Mutating a minibinder against the chaperone NapD

The target was the chaperone NapD from Rhodocyclales, with the sequence: MNTTASEAISISSLIVGAQPAKAAAVRASLGTLAGVEVHAVTEDGRMIVTVEAASDDATVQAFETIRRLPGVLSAAMVYHRYESDPDGEV

The starting binder was a 93-residue minibinder: GLYLVFFYAEGFDGTIRAERKGDTFTFITTDKDDRTIRAVLDLKKGKIDSVSTENATITEMQKGDNFAILRVTDDKDPDRIIDFFILVYRRPQ

Modelled complex:
């Protein structure tokens, strides 16, 4: 565990694609997953999703679970983090 | 605090730069034809304050407090569609 003292988490972002007719069901399934939050759903079934997990391994397992949910056509891990304050790093 | 700023584009061929001034974070994208998308984010509140364009037309926009999804079209190439996905996420403390 090589994380900071504040908390041992990994935050990742996904664009999840579902058939539009299945989007409500996919969103509901995502809501059952710990650390997973759906922020937006488009009319064509794409979703902005975040995954908070305790480790990189847990993140990979969450991604595999999401990719295999019924109705999910695609899941792409999209990650962009802006570091807000570089002067405080140990 | 801990935050994530997420910016993803489909069909985009250009540059992205970011500027920070205090609690304000601005994404500025410019494609090869000087089309500019500017998104102003409030990092402290975890909100998108505004989205604006220059030399570009937003044909669809879906915006909540902390996200925006934009479809931008190109007047010079109507088959070119650019989708932007913007999120500011502030982890609850």
């Amino acid at each position: 565990m090589n994380t900071t003292a504040s908390e041992a988490i990994s935050i990742s972002s996904l664009i999840v694609g579902a058939q539009p007719a299945k989007a409500a069901a996919v969103r509901a399934s995502l809501g059952t997953l710990a650390g997973v939050e759906v922020h937006a759903v488009t009319e064509d079934g794409r979703m902005i999703v975040t995954v908070e997990a305790a480790s990189d391994d847990a993140t990979v397992q969450a991604f595999e679970t999401i990719r295999r949910l019924p109705g999910v056509l695609s899941a792409a891990m999209v990650y962009h983090r802006y570091e807000s304050d570089p002067d405080g790093e140990v | 605090g801990l935050y994530l700023v997420f910016f993803y584009a489909e069909g985009f061929d250009g540059t992205i730069r970011a500027e920070r001034k205090g609690d304000t974070f601005t994404f500025i994208t410019t494609d090869k034809d000087d089309r500019t998308i500017r998104a102003v984010l409030d990092l402290k509140k975890g909100k998108i304050d505004s989205v604006s364009t220059e030399n570009a037309t937003i044909t669809e926009m879906q915006k909540g407090d902390n996200f925006a999804i934009l479809r931008v079209t190109d007047d010079k190439d109507p088959d070119r569609i650019i989708d932007f996905f913007i999120l500011v996420y502030r982890r609850p403390q």

All structures and effects below come from comparing computed models of the complex, and none was measured.

The first mutant, Y3→L/I16→V, was expected to help greatly and became the running best. In the binder's first strand, Y3 had only grazed target Y82 and E83, whereas L3 made a backbone hydrogen bond with target S84. In the second strand, V16 met target H80, where I16 had found no steady partner. Binder V5 also paired its backbone with target Y82, although binder R91 lost its salt bridge to target E52. Together the mutations probably let the first strand lie alongside the target's strand.

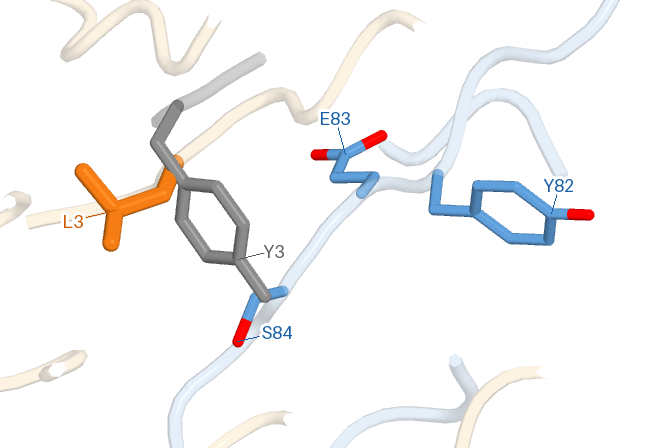
Y3→L beside target Y82, E83 and S84, with the old side chain in gray, the new one in orange and target residues in blue. Each close-up shows one of several predicted models, with close polar atoms joined by dashes; the text goes by what most predictions agree on, which may be fewer bonds.

Built on that design, L4→K/R71→M was expected to hurt badly and was dropped. In the first strand, K4 kept the leucine's contact with target E83 but lost the hydrophobic one with target I11. In the seventh, M71 removed a positive charge near target R46 but gave up a salt bridge to target D44. The bridge from binder E10 to target R46 also disappeared, so the losses may have outweighed any relief from repulsion.

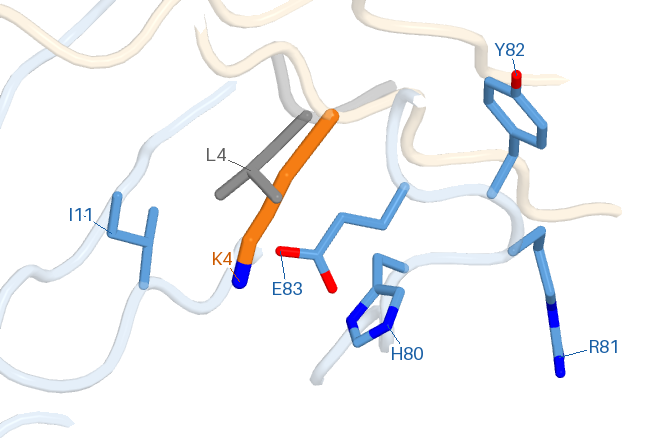
L4→K with target I11, R81 and E83.

Q62→H/D83→S was expected to hurt, and the running best stood. Binder Q62, in the sixth strand, had hydrogen-bonded to the backbone of target V41, while histidine simply rested against target T42. Binder D83, in the eighth, had formed a salt bridge with target R46, which the short, neutral serine hardly reached. Either lost polar interaction could explain the result.

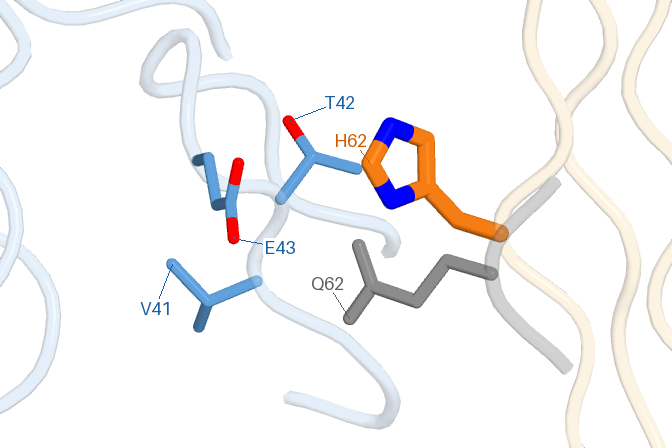
Q62→H with target V41, T42 and E43.

For L2→K/L4→Q, little change was expected, and neither mutation was kept. Near the binder's N-terminus, L2 had lain against target D85; K2 instead touched target P86 and formed a salt bridge with target E83. Binder Q4 preserved the leucine's contacts with target I11 and E83, suggesting that a neutral polar side chain could serve there. The new salt bridge brought no net gain in this pairing.

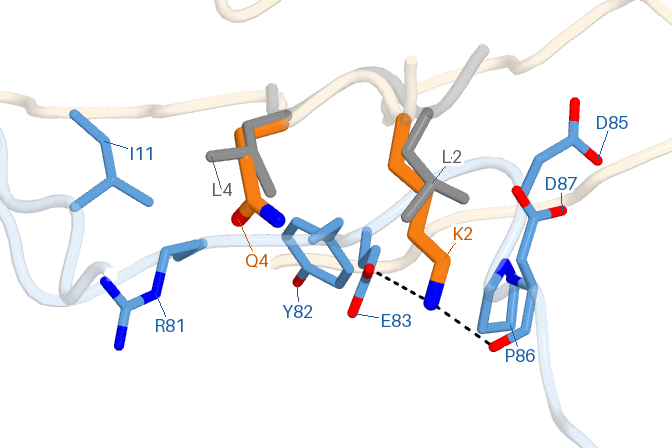
L2→K/L4→Q with target I11, E83, D85 and P86.

The seventh-strand pair I69→F/R71→D was expected to hurt severely and was discarded. F69 kept the isoleucine's contacts with target T42 and I48 and added target I15 and R46. D71, despite its complementary charge, barely reached target R46, and the arginine's bridge to target D44 was gone. Binder Y8 lost target I15 and A76, and binder E10 lost its bridge to target R46. The larger ring may have crowded out these existing interactions, though the charge reversal could also have been responsible.

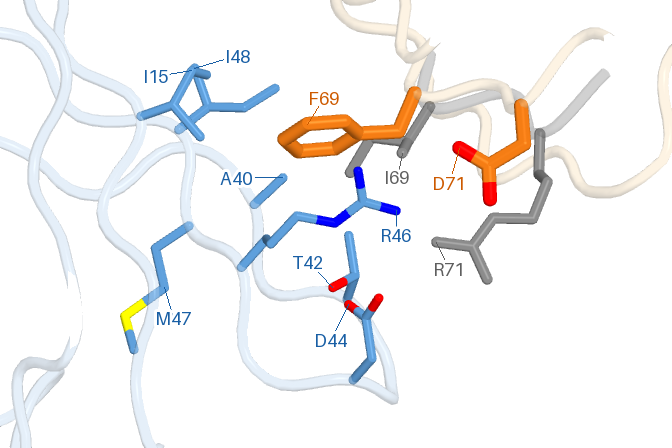
I69→F/R71→D with target I15, T42, D44, R46 and I48.

F6→I/R20→L was expected to hurt greatly and was not adopted. The ring of binder F6, in the first strand, had lain across target I11, S12, S13, V78 and R81, and binder R20, in the second, had hydrogen-bonded to the backbone of target D85. The mutant could not be placed reliably on the target, so its contacts were unknown. A smaller, branched isoleucine would plausibly cover less of that broad patch.

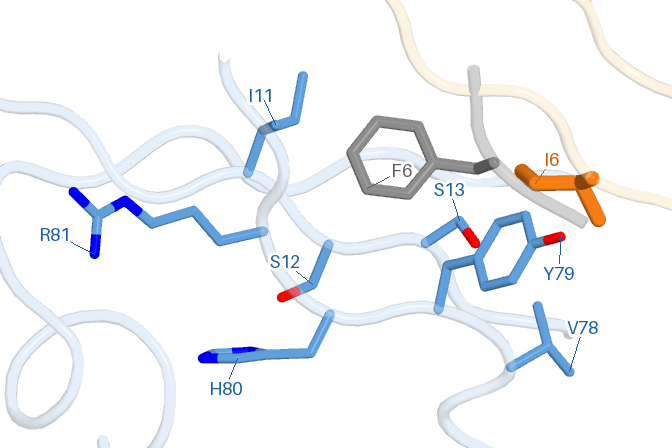
F6→I with target I11, S12, S13, V78 and R81.

With L4→Y/Y8→T, both in the first strand, the expected effect was neutral, and the running best was retained. Y4 kept target I11 and E83 and added target R81. T8 still reached target I15 and V78 but lost target A76, while binder R91 regained its bridge to target E52. Either both positions tolerated a change in size, or a gain at one offset a loss at the other.

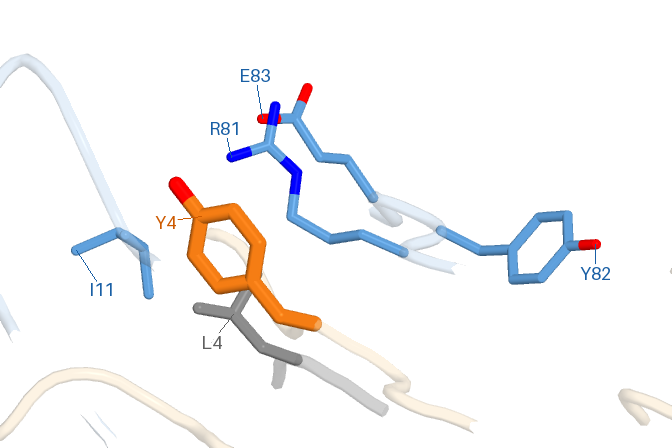
L4→Y with target I11, R81 and E83.

The mutant F25→R/Y89→Q was expected to hurt substantially and was set aside. In the third strand, position 25 traded packing against target Y82 for a salt bridge with target E83. In the eighth, Y89 had covered target I11, H39 and T50, whereas glutamine only brushed target E37 and H39. Binder F6 lost part of its patch as well. A new charge pair apparently could not replace the packing of the aromatic rings.

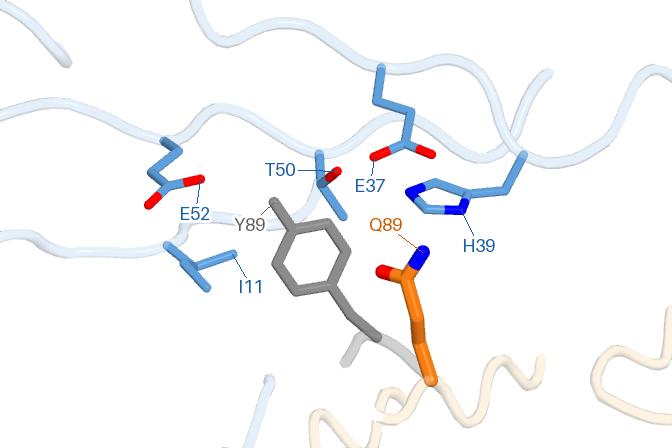
Y89→Q with target I11, E37, H39 and T50.

At the same positions, F25→L/Y89→W was also expected to hurt badly, leaving the running best unchanged. L25 contacted target E83 instead of Y82. W89 kept target I11 and H39 and hydrogen-bonded to target E37, but lost target T50. The strand pairing slipped by one residue, with binder L3 now bonded to target E83 and binder V5 to target R81. That altered register may have been the cost, although it could not be assigned to either mutation.

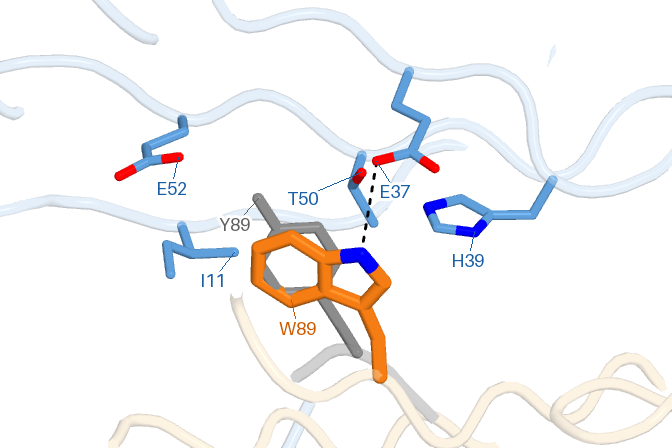
Y89→W with target I11, E37, H39 and T50.

F6→I/L87→Q was expected to hurt severely and was rejected. Binder L87, in the eighth strand, had sat against target H39 and I48, so this mutant put a polar group at a hydrophobic contact while also removing the F6 ring. No dependable arrangement of the complex emerged. Weakened packing at both sites was a reasonable inference, but there were no new contacts to confirm it.

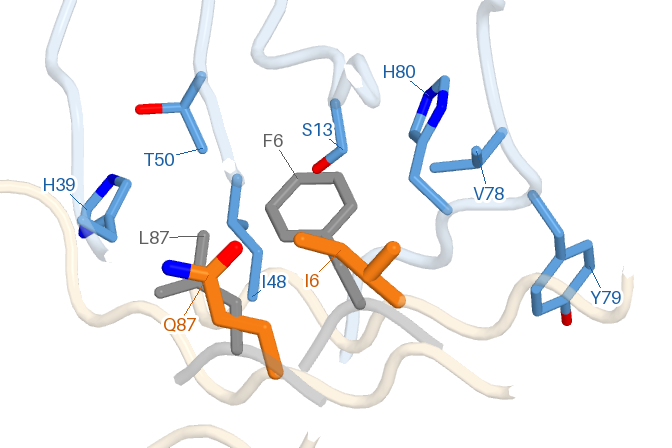
F6→I/L87→Q with target S13, H39, I48 and V78.

G1→A/Y8→F was expected neither to help nor to hurt, and it was not carried forward. The binder's first residue stayed at the fringe of the interface, just brushing target S84 and P86. F8 reproduced the tyrosine's contacts with target I15, A76 and V78. All of these are nonpolar, which suggested that the tyrosine hydroxyl contributed little.

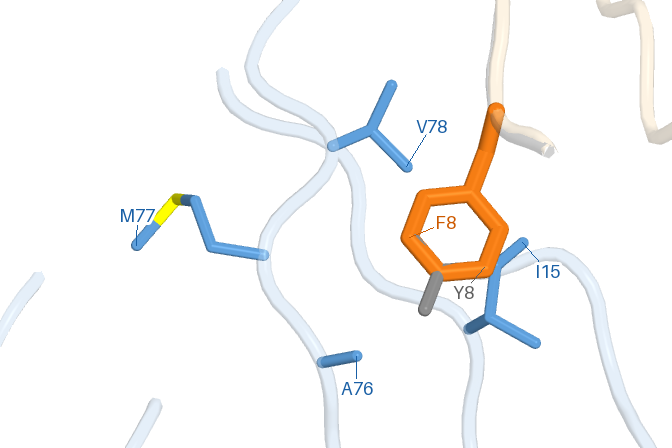
Y8→F with target I15, A76 and V78.

V5→L/V16→L was expected to hurt, so both valines stayed. L16 lost the contact with target H80, and the binder shifted on the target. The backbone of L5 paired with target R81 instead of Y82, and that of binder L3 with target E83 instead of S84. This was the slip seen with F25→L/Y89→W, again accompanying a poorer result. Extra bulk beside the paired strands may have disfavored the earlier register.

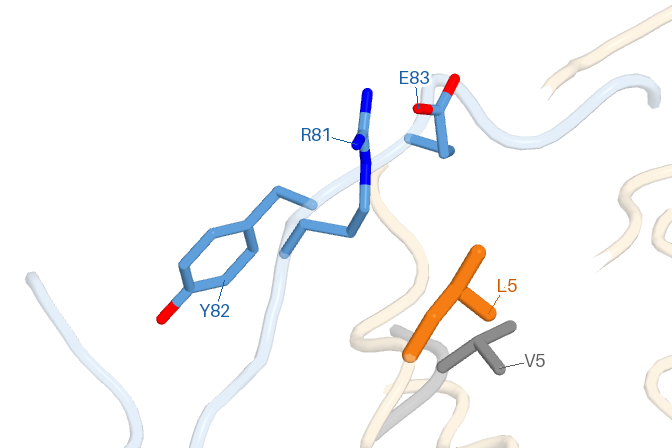
V5→L with target R81, Y82 and E83.

The combination V5→A/F67→Y was expected to hurt and was left behind. A5 touched target Y82 but no longer made the backbone hydrogen bond to it. In the seventh strand, Y67 kept target A40 and lost target I48. Binder F6 gained target I15 while losing target I11, S12 and R81. A restored bridge from binder R91 to target E52 apparently did not make up for the disturbed pairing and packing.

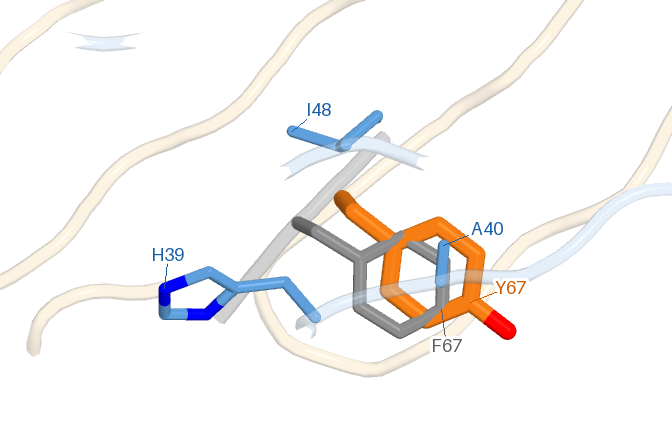
F67→Y with target H39, A40 and I48.

In the first strand, Y8→N/E10→K was expected to hurt greatly, and it was dropped. Polar N8 retained only target V78 from the tyrosine's nonpolar patch. E10 had formed a salt bridge with target R46, whereas K10, carrying the same charge as that arginine, made no lasting contact. Binder F85 also lost target R46, and binder R71 its bridge to target D44. The charge reversal may have unsettled this whole cluster, though its effect was not separated from that of N8.

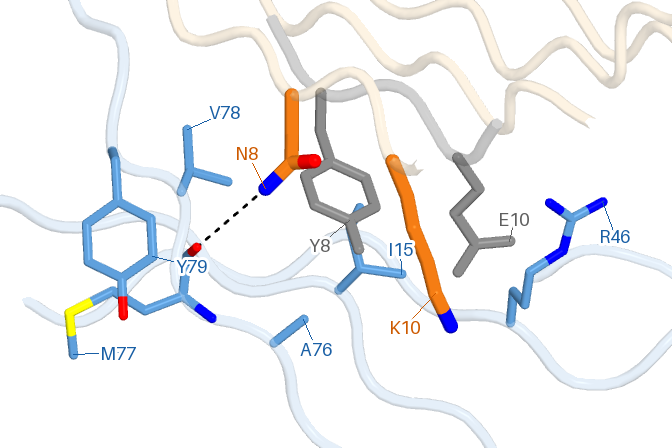
Y8→N/E10→K with target I15, R46, A76 and V78.

The triple mutant L2→Y/I86→W/L87→S was expected to hurt badly and was not kept. Beforehand, binder L2 had touched target D85, binder I86 had only skimmed target I48, and binder L87 had packed against target H39 and I48. Afterward the binder's placement was too uncertain to interpret. Both mutants with a polar residue at position 87 had now behaved this way, hinting at a need for a hydrophobic side chain, though each carried other mutations.

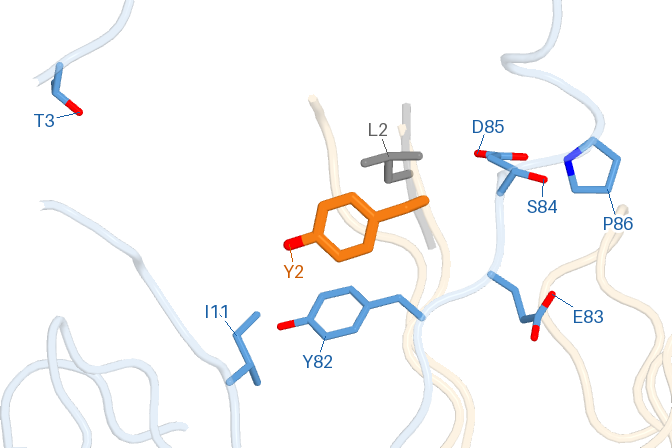
L2→Y with target E83, S84, D85 and P86.

F7→L/F25→L was expected to help and became the running best. In the first strand, L7 kept the backbone hydrogen bond with target H80 but gave up the ring's packing against it. L25 stayed on target Y82, and binder L4 gained target R81. These modest contact changes did not clearly explain the benefit. F25→L had fared much worse alongside Y89→W, so either the tryptophan had caused that loss or L25 needed the smaller residue at position 7.

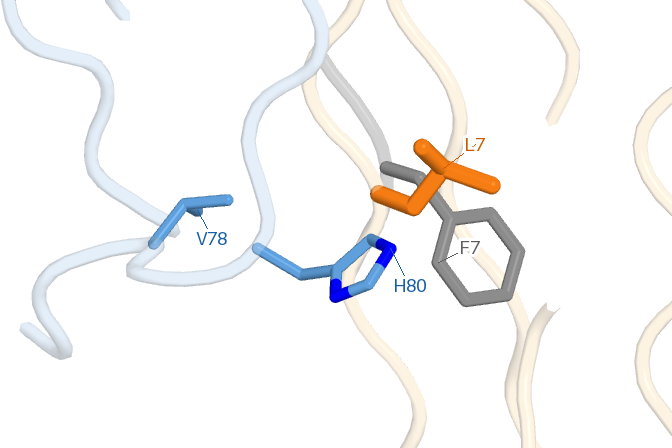
F7→L with target V78 and H80.

Made on this new background, F6→I/L7→F was expected to hurt severely and was discarded. I6 held only target S13 and V78 from the phenylalanine's patch, and the restored F7 had no stable contact, leaving the backbone bond to target H80 broken. The binder moved, and its L4 lost target R81 and E83. Every mutant containing F6→I had done very poorly, which pointed to the importance of that ring, although the mutation was never tested alone.

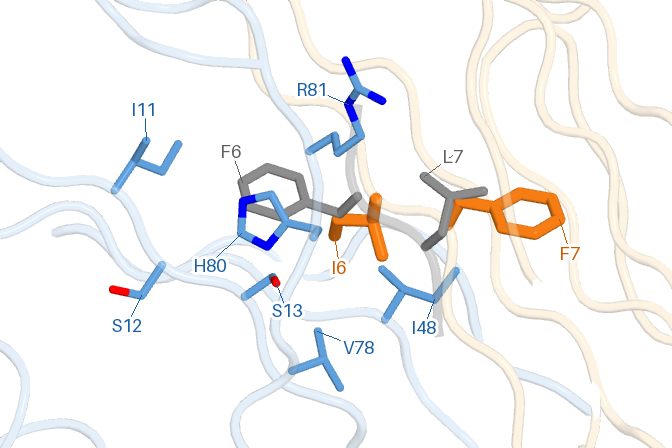
F6→I/L7→F with target I11, S13, V78, H80 and R81.

L43→F/F85→K was expected to hurt greatly, and the running best held. In a binder loop, F43 kept target P86 and added target S84. In the eighth strand, F85 had packed against target I15, R46 and I48; lysine lost I48 and placed a positive charge near R46. Repulsion and reduced hydrophobic cover at position 85 seemed the likelier cause.

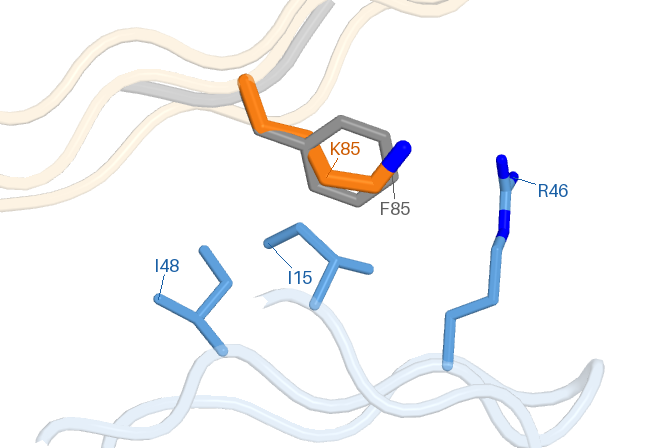
F85→K with target I15, R46 and I48.

G1→S/L2→K/R91→D, at the binder's two ends, was expected to help and became the running best. S1 only grazed target P86. K2 kept the leucine's contact with target E83 and added a salt bridge to it, while losing target D85. D91 touched target I11, as the arginine had. The salt bridge was the clearest gain, and lysine suits this acidic stretch of the target, but L2→K had made no net difference alongside L4→Q, so the benefit could only be credited to the group.

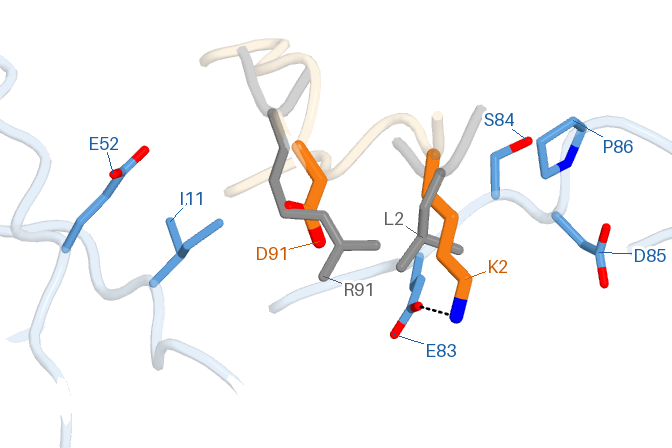
L2→K/R91→D with target I11, E52, E83 and D85.

That mutant was the best design overall, carrying G1→S/L2→K/Y3→L/F7→L/I16→V/F25→L/R91→D. Together these mutations were expected to help greatly relative to the start, and the interface was predicted with confidence.

Its sequence was: SKLLVFLYAEGFDGTVRAERKGDTLTFITTDKDDRTIRAVLDLKKGKIDSVSTENATITEMQKGDNFAILRVTDDKDPDRIIDFFILVYRDPQ

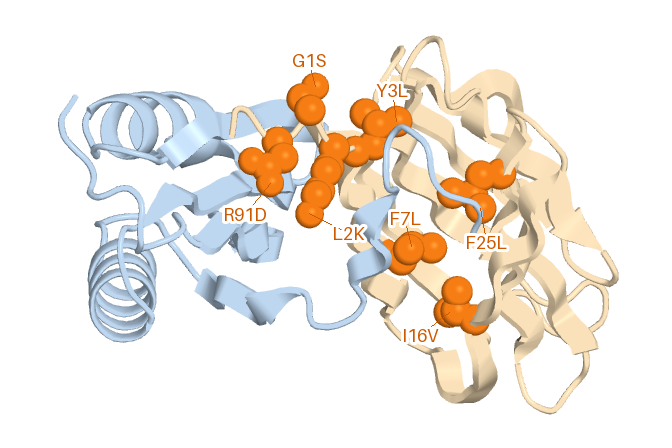
The final complex, with the target in pale blue, the binder in pale orange and side chains that differ from the start as orange spheres.

Against NapD, the predictions favored a first strand paired in one particular register, with the backbones of binder L3, V5 and L7 bonded to target S84, Y82 and H80, respectively. Medium-sized aliphatic side chains suited these positions, supported by binder V16 and by L25 against target Y82. Mutants that slipped or broke this pairing were expected to hurt.

They also favored broad hydrophobic cover of the target's sheet: an aromatic ring at binder position 6 over target I11, S13 and V78, phenylalanine at 85 over target I15 and I48, leucine at 87 against target H39 and I48, and tyrosine at 89 over target I11, H39 and T50. Binder F67 and I69 extended that cover to target A40 and T42. Around it, the preferred polar contacts were acidic binder E10 and D83 against target R46, binder Q62 bonded to the backbone of target V41, and possibly binder K2 against target E83. Binder positions 4 and 8 allowed some variety in mutants that kept them on target I11 and I15, respectively.

Because mutations always came in groups, these preferences remained inferences. On balance, the predictions argued against shrinking binder F6, making binder positions 87 or 89 smaller and more polar, adding positive charge near target R46, or trading established packing for a new salt bridge.